Design review of a minibinder against a Chitinophaga BACON domain-containing protein

The surface covered by the binder consisted of short strands bearing tryptophan, tyrosine and glycine, flanked by polar loops and a proline-rich stretch. It belonged to a BACON domain-containing protein from an unclassified Chitinophaga. Every structure and effect on binding described here came from computation, not experiment.

Target sequence: MCNLKRYSRIAASVGLIFSLATACKKDNMPVKPVPAAFTATMKHNGSFAASGGKDTVVITAGTDGWWVTIPTASTSWCAVTQAYGAGNFQLPVTIGANTTGAARQVIITLNPSYNLPKVAITLNQSN

Starting binder, 91 residues: DLQFYIHRVKVEIDDKPYYLIFIYLANKELLDLAKEVVEEYKEKGEEVEIDAPNHKTDQGYYVFIIKAKDEDTAEDIADEIEEVLEEYLNQ

Backbone model:
């Protein structure tokens, strides 16, 4: 193997120069992924008893990446197993126990990586 | 067949700008190479978060997501990953 890191960077640098000049090296791939419709829905209903519990966001995203936004005020009691992902995914959501004495709510946002509409999901927890 | 694809997205998280790098990879070997590049940046002290499930998406790709706090860091990581993956694929 004649693949030295330094030689790789030199060859890649020359290749990068040609890639800039021929900008379509990535475009010569057989097929680029394309965005599909982006949807996100709760598997159950996003309503929780005071003791908390689990539900799942069912994400349909084709080849889209996505990320989840949870308001900072709610991160102590609303958690997802991963804040970023791609493609179709069943994203677990966990709601902690409500000891505040009042019903509470959080709006989490599912954001597609392409310029497609975001999806807001309201999660409600009784007291 | 697409072997890998890199999509860069500028986002705002907690009122701060970040760059997300979505990397789609056809197989585990490519995923492992991409992880090695990011580990080099983390060892240099760069503020980089990753999420890399060890299973394919329903679309048949591994996904590797990087959150970098600035554009230059994101571009450097993405460029180096592209270089490493292309060199591997051209062997």
């Amino acid at each position: 193997m004649c693949n030295l890191k330094r030689y790789s960077r030199i060859a890649a640098s020359v290749g990068l120069i040609f890639s800039l000049a021929t900008a379509c090296k990535k475009d010569n791939m057989p097929v680029k992924p394309v965005p599909a419709a982006f949807t996100a829905t709760m598997k159950h209903n996003g309503s929780f008893a005071a003791s908390g519990g689990k539900d799942t966001v069912v994400i349909t995203a084709g080849t889209d990446g996505w990320w989840v936004t949870i308001p900072t005020a709610s991160t102590s009691w609303c958690a997802v197993t991963q804040a970023y992902g791609a493609g179709n995914f069943q994203l677990p959501v966990t709601i902690g126990a409500n000891t505040t004495g009042a019903a509470r709510q959080v709006i989490i946002t599912l954001n597609p990586s392409y310029n497609l509409p975001k999806v807001a999901i309201t999660l409600n927890q009784s007291n | 067949d697409l072997q890998f694809y890199i999509h860069r997205v500028k986002v705002e998280i907690d009122d701060k700008p970040y760059y997300l790098i979505f990397i789609y990879l056809a197989n585990k070997e490519l995923l492992d190479l991409a992880k090695e590049v990011v580990e080099e940046y983390k060892e240099k002290g760069e503020e980089v978060e990753i999420d890399a499930p060890n299973h394919k998406t329903d679309q048949g790709y591994y996904v590797f997501i990087i959150k970098a706090k600035d554009e230059d860091t994101a571009e450097d990581i993405a460029d180096e990953i592209e270089e490493v993956l292309e060199e591997y694929l051209n062997q």

At the start, the binder's strands lay across target Gly65 to Trp67 and Tyr84 to Ala86. A script chose the swaps and applied them to the current lead, the best design at that point.

The first mutant combined Y5A and E86A. Binder Tyr5 had rested against target Lys32 and Pro33, while helical Glu86 had no steady partner. This form was predicted to grip the target less tightly and was dropped. Ala5 only grazed the proline-rich stretch, suggesting that a methyl group could not replace the ring's broad surface.

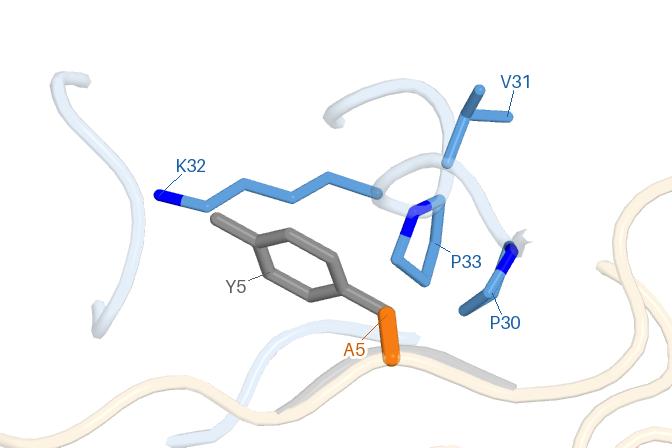
Y5A near target Lys32 and Pro33, with the old side chain gray, the new one orange and target residues blue. Dashes in these pictures mark polar contacts in a single prediction; the text follows the consensus of the predictions, so the two can differ.

F22L and E83I changed a strand phenylalanine lying on target Gly65, Trp66 and Ser113, and a helical glutamate brushing target Leu16. After these swaps, the binder was expected to bind more loosely. Binder Ile83 reached target Ile10, but Leu22 made only glancing contact. Glycine leaves backbone exposed, and a flat ring probably covered it better.

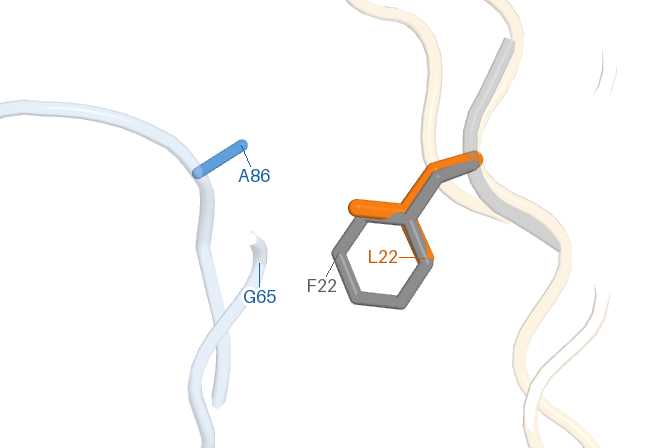
F22L beside target Gly65 and Ala86.

I13W came with Y24N. Binder Ile13 had grazed target Tyr84, while Tyr24 lay against target Thr63 and hydrogen-bonded to the Gly65 backbone. Predicted affinity was neither gained nor lost, and the starting design stayed. Binder Asn24 lost the bond, but Trp13 settled on target Val68 and Ala83, possibly compensating.

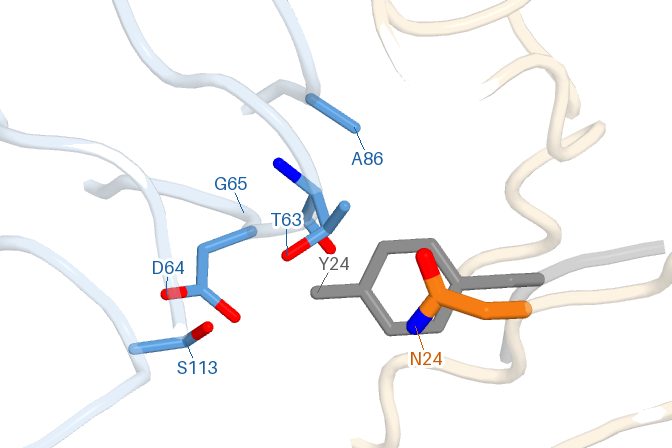
Y24N near target Thr63, Asp64 and Gly65.

R8M and V11L altered a binder loop where Arg8 had no steady contact and Val11 leaned on target Trp67. For this variant, modelled binding deteriorated. It could not be placed reliably on the target, leaving the cause unclear.

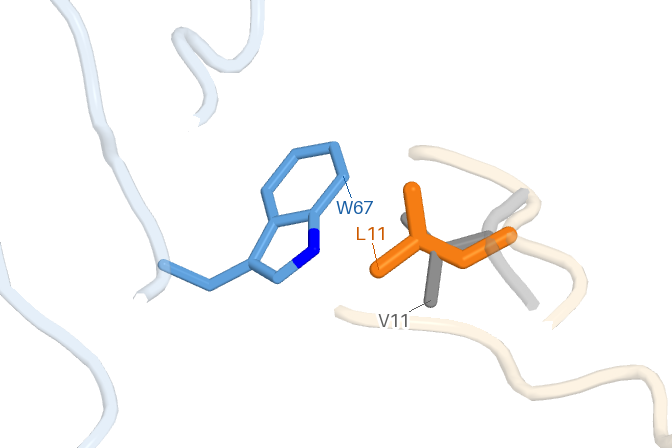
V11L overlaid on the earlier pose beside target Trp67.

Y5W enlarged the ring on target Lys32 and Pro33, and E49K reversed a charge at the edge of target Tyr84. This form was predicted to grip about as tightly and was not kept. Binder Trp5 held both old partners and added target Tyr114, while Lys49 remained marginal. Either aromatic ring seemed adequate at position 5.

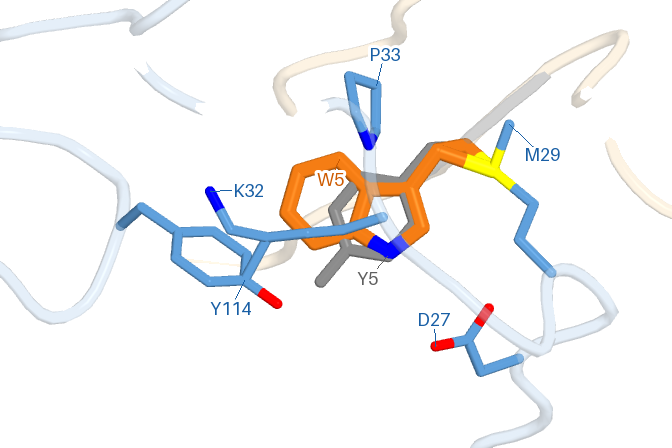
Y5W among target Lys32, Pro33 and Tyr114.

H7N and K67R replaced a histidine resting on target Ser113 and Tyr114 and a lysine hydrogen-bonded to target Tyr84. Afterward, the binder was expected to bind more loosely. Both new strand residues only skimmed the target, so preserving polarity or charge apparently did not preserve fit.

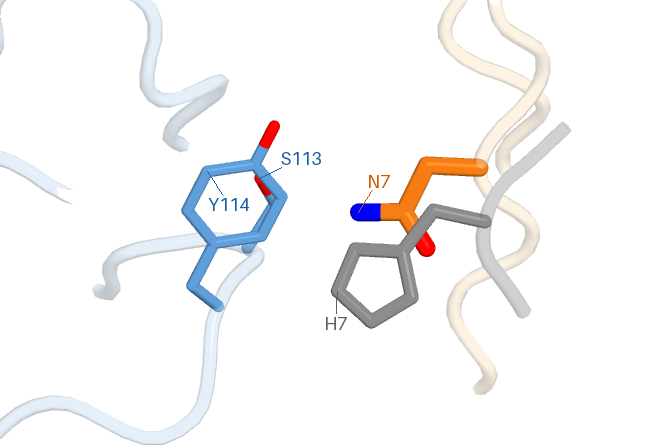
H7N beside target Ser113 and Tyr114.

R8E changed the binder's unengaged Arg8, and F22P replaced the ring over target Gly65. As a result, much predicted affinity was lost. No dependable arrangement emerged. Proline lacks both the aromatic face and the backbone NH used in strand pairing, so it may have disturbed the binder's sheet.

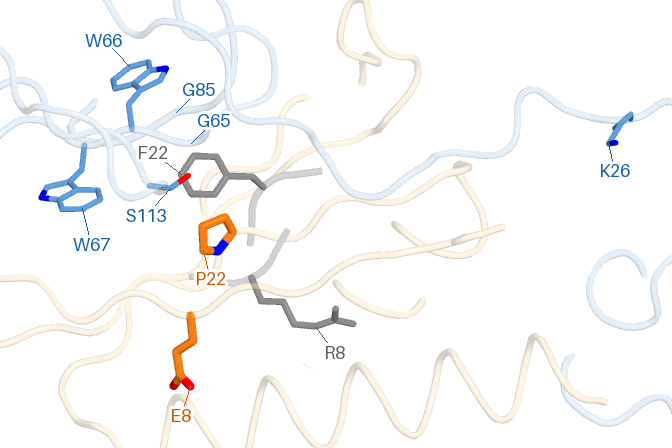
F22P and R8E with target Lys26, Gly65, Trp66 and Ser113.

Y61W and V63P changed a loop tyrosine without steady contact and a strand valine on target Ala86. For this variant, predicted binding improved greatly, and it became the current lead. Binder Trp61 nestled against target Pro30, Val31, Pro33 and Thr63 and hydrogen-bonded to the Val31 backbone, while binder Pro63 stayed on Ala86. The binder shifted, and its Glu49 bonded to target Tyr84. Indole stacks well against prolines and can donate a hydrogen bond, making tryptophan the likelier contributor, although neither swap was tested alone.

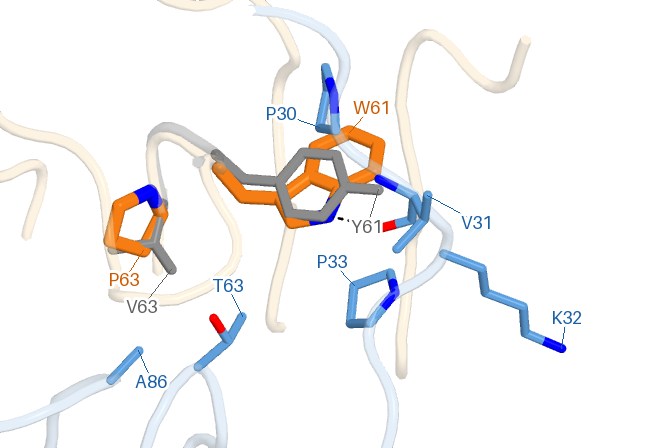
Y61W and V63P with target Pro30, Val31, Pro33, Thr63 and Ala86.

On that background, L2F and F22D replaced a loop leucine touching target Lys32 and the ring covering target Gly65 and Ser113. This form was predicted to grip far less tightly. Its placement was uncertain, but burying a carboxylate without a positive partner would plausibly be costly.

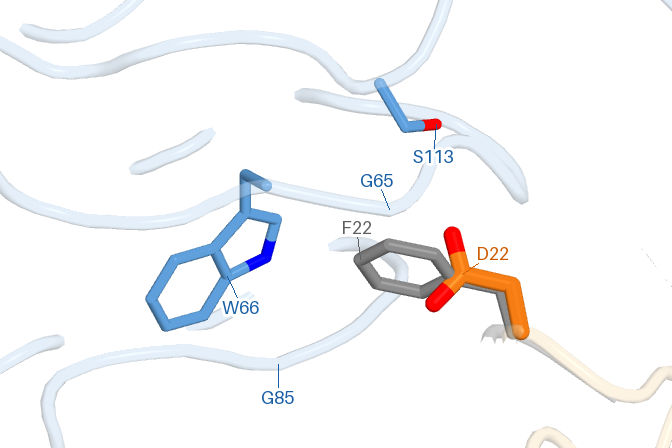
F22D overlaid on the earlier pose near target Gly65 and Ser113.

Q3R accompanied D58S. Binder Gln3 had brushed target Met29, while loop residue Asp58 sat on target Gly62 and hydrogen-bonded to Asn88. After both swaps, the binder was expected to bind more loosely. Binder Arg3 gained packing on Met29, but Ser58 lost the Asn88 bond, perhaps because serine was too short.

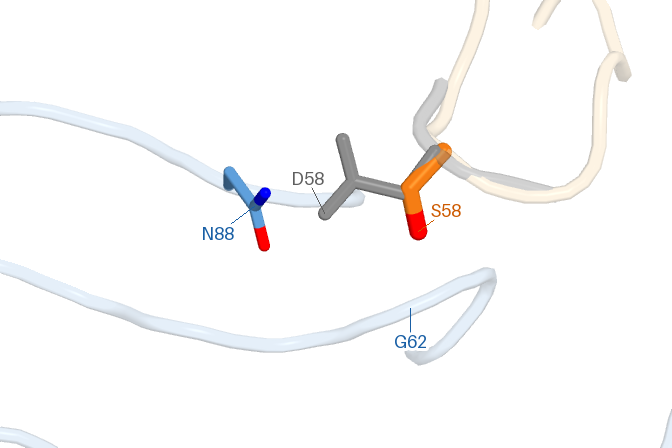
D58S near target Gly62 and Asn88.

E49R and Q59Y changed the glutamate bonded to target Tyr84 and a loop glutamine bonded to target Thr63 and the Val34 backbone. A large share of computed affinity was lost. All those bonds disappeared, and binder Tyr59 engaged target Gly62 instead. Binder Tyr24 and Thr57 also released Thr63, suggesting that a connected polar network had come apart.

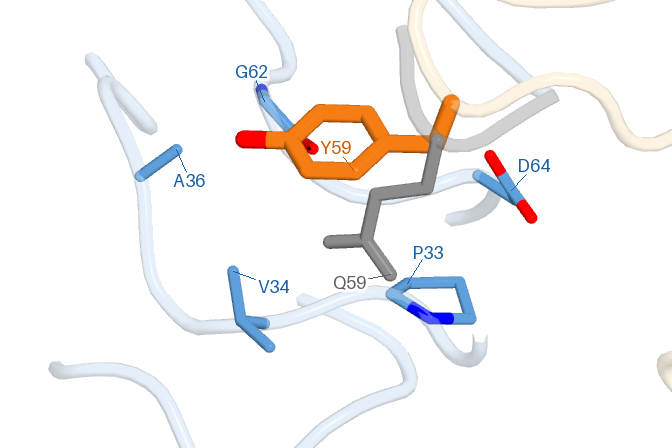
Q59Y near target Val34 and Gly62.

L20E and D58Y replaced a strand leucine against target Trp67 and Tyr84 and the aspartate bonded to target Asn88. For this mutant, predicted binding deteriorated sharply. No reliable complex was obtained. Charge between the aromatic rings or crowding at position 58 could have been responsible.

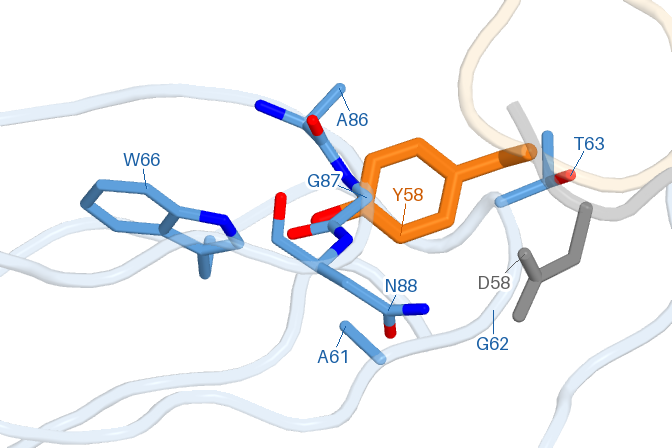
D58Y overlaid on the earlier pose near target Gly62 and Asn88.

Y24A was paired with D58K, again at the Asn88 contact. In the current lead, binder Tyr24 touched target Pro33 and bonded to the Thr63 and Gly65 backbones. This form was modelled as gripping far less tightly. The binder moved, leaving its Ala24 on target Tyr114 and its Lys58 without a steady partner. Losing the hydrogen bonds at both sites probably mattered.

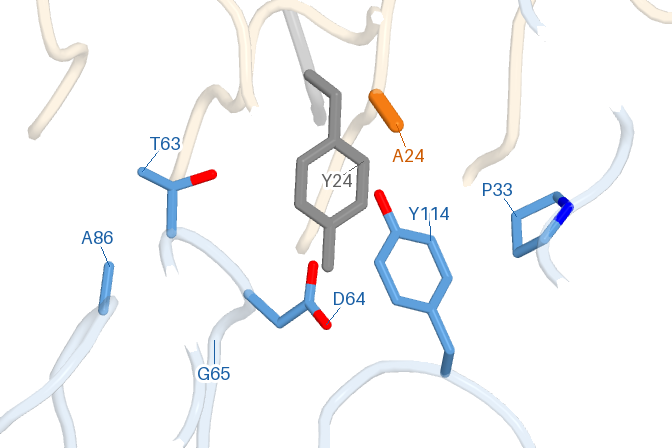
Y24A with target Pro33, Thr63, Gly65 and Tyr114.

H7Q changed the histidine on target Ser113 and Tyr114, and W61Y changed the tryptophan on the proline-rich stretch. Afterward, the binder was expected to bind much more loosely. Binder Gln7 kept both partners and bonded to Ser113, whereas Tyr61 made no lasting contact. With binder Pro63 still present, this strengthened the case for tryptophan without isolating it.

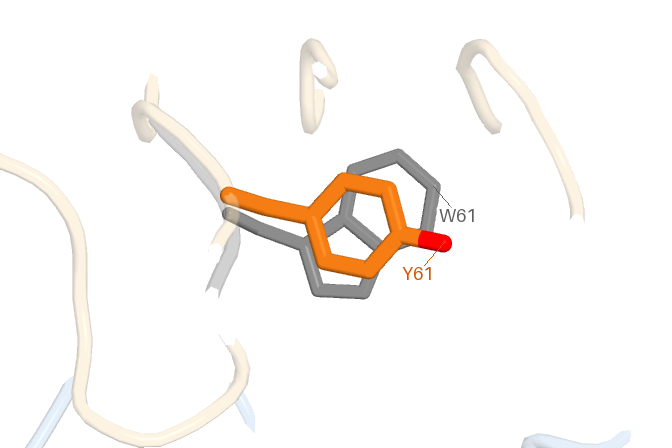
W61Y, with no target residue near enough to be drawn.

I50L, at a strand position grazing target Tyr84, came with D58S at the contact with target Gly62 and Asn88. As a result, much predicted affinity was lost. Binder Leu50 disengaged, Ser58 made only faint contact, and Thr57 lost its bond to target Thr63. The drop exceeded that of the earlier D58S mutant, so the accompanying swaps apparently mattered too.

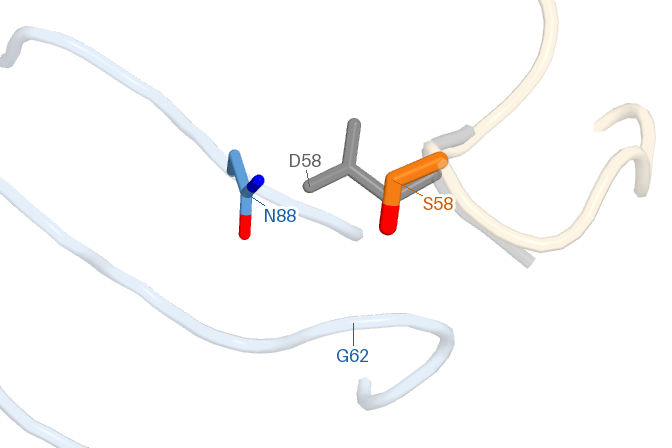
D58S beside target Gly62 and Asn88.

H7Y and D58V replaced the histidine on target Ser113 and Tyr114 and the aspartate on target Gly62 and Asn88. For this variant, computed binding deteriorated greatly. Binder Tyr7 kept only Tyr114, and Val58 only Gly62. Valine's side chain cannot hydrogen-bond, which may explain part of the loss.

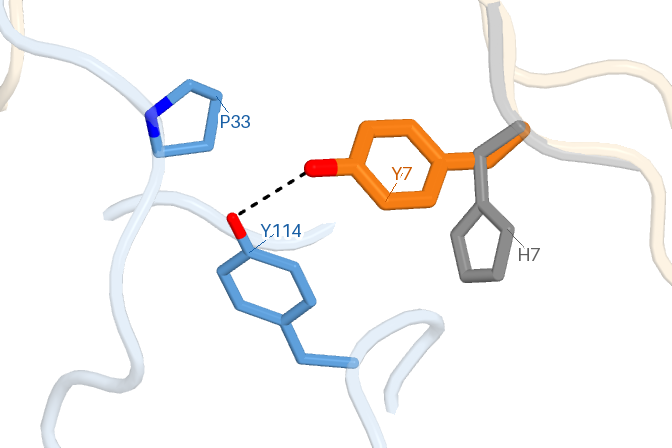
H7Y near target Pro33 and Tyr114.

K10P and I65V changed a loop lysine without steady contact and a strand isoleucine spanning target Tyr84, Gly85 and Ala86. This form was predicted to grip more tightly and became the current lead. Binder Pro10 just brushed target Ser113, and Val65 kept Tyr84 and Gly85. These contacts did not explain the gain, though proline may have stiffened the loop or valine allowed closer seating.

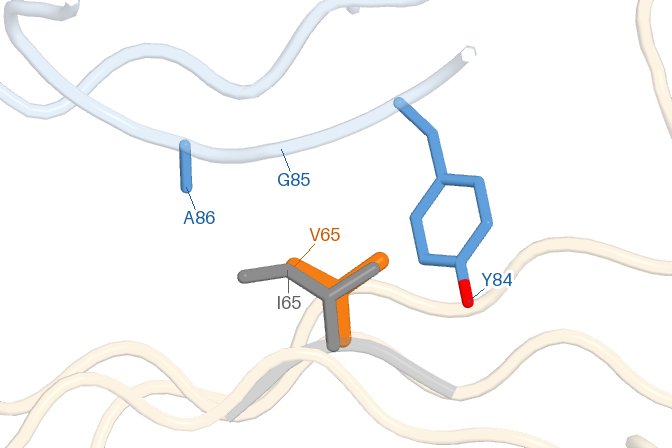
I65V against target Tyr84, Gly85 and Ala86.

Q59R and L89G replaced the glutamine bonded to target Val34 and Thr63 and a helical leucine skimming target Lys26. After these swaps, the binder was expected to bind far more loosely. Binder Arg59 lay against target Ala36, Gly62 and Thr63 without the old bonds, and Gly89 lost contact. Packing seemed a poor substitute for those bonds, and glycine may also have weakened the helix.

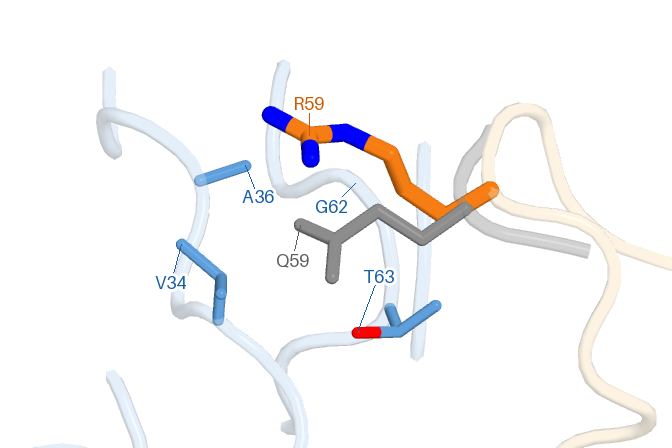
Q59R near target Val34, Ala36, Gly62 and Thr63.

L2I came with L20F. Binder Leu2 had touched target Lys32 and paired with the Met29 backbone, while Leu20 rested on target Trp67 and Tyr84. A great deal of predicted affinity was lost. Binder Ile2 lacked the backbone bond, and although Phe20 kept both partners, contacts with target Gly62 and Thr63 loosened. The larger ring may have nudged the binder out of position.

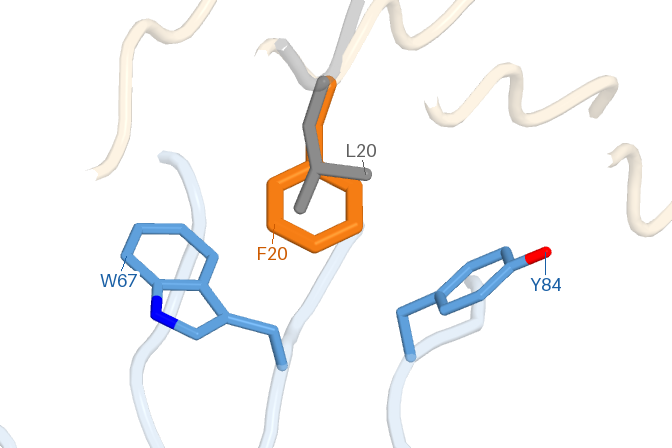
L20F beside target Trp67 and Tyr84.

The best design overall carried K10P, Y61W, V63P and I65V. It had a confidently modelled interface and was predicted to bind far better than the start.

Final binder: DLQFYIHRVPVEIDDKPYYLIFIYLANKELLDLAKEVVEEYKEKGEEVEIDAPNHKTDQGWYPFVIKAKDEDTAEDIADEIEEVLEEYLNQ

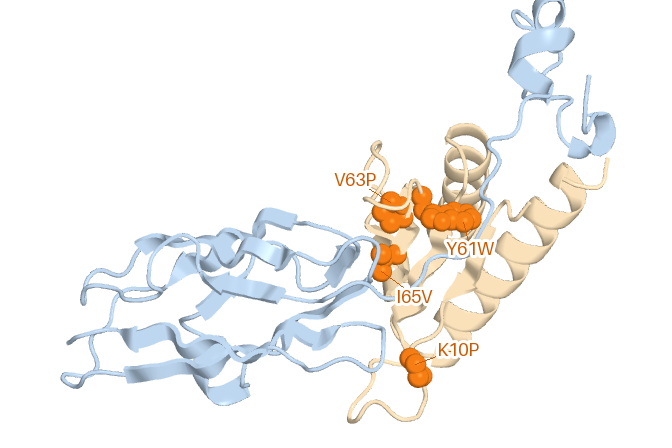
The final complex, with the target pale blue, the binder pale orange and the side chains changed from the start as orange spheres.

The predictions favored a hydrophobic center edged with hydrogen bonds, although paired swaps left each position's role an inference. At the center, they favored binder Phe22 over target Gly65, Leu20 against target Trp67 and Tyr84, and compact Pro63 and Val65 along target Tyr84 to Ala86. The target's proline-rich stretch suited aromatics, especially tryptophan at binder position 61, with tyrosine or tryptophan at 5. Around target Thr63, Val34 and Asn88, the preferred hydrogen-bonding residues were binder Tyr24, Thr57, Asp58 and Gln59, while binder His7 covered target Ser113 and Tyr114. The predictions argued against charge at binder positions 20 and 22, proline at 22, extra bulk at 20 or 59, loss of the ring at 5 or 22, and every replacement tried for Asp58.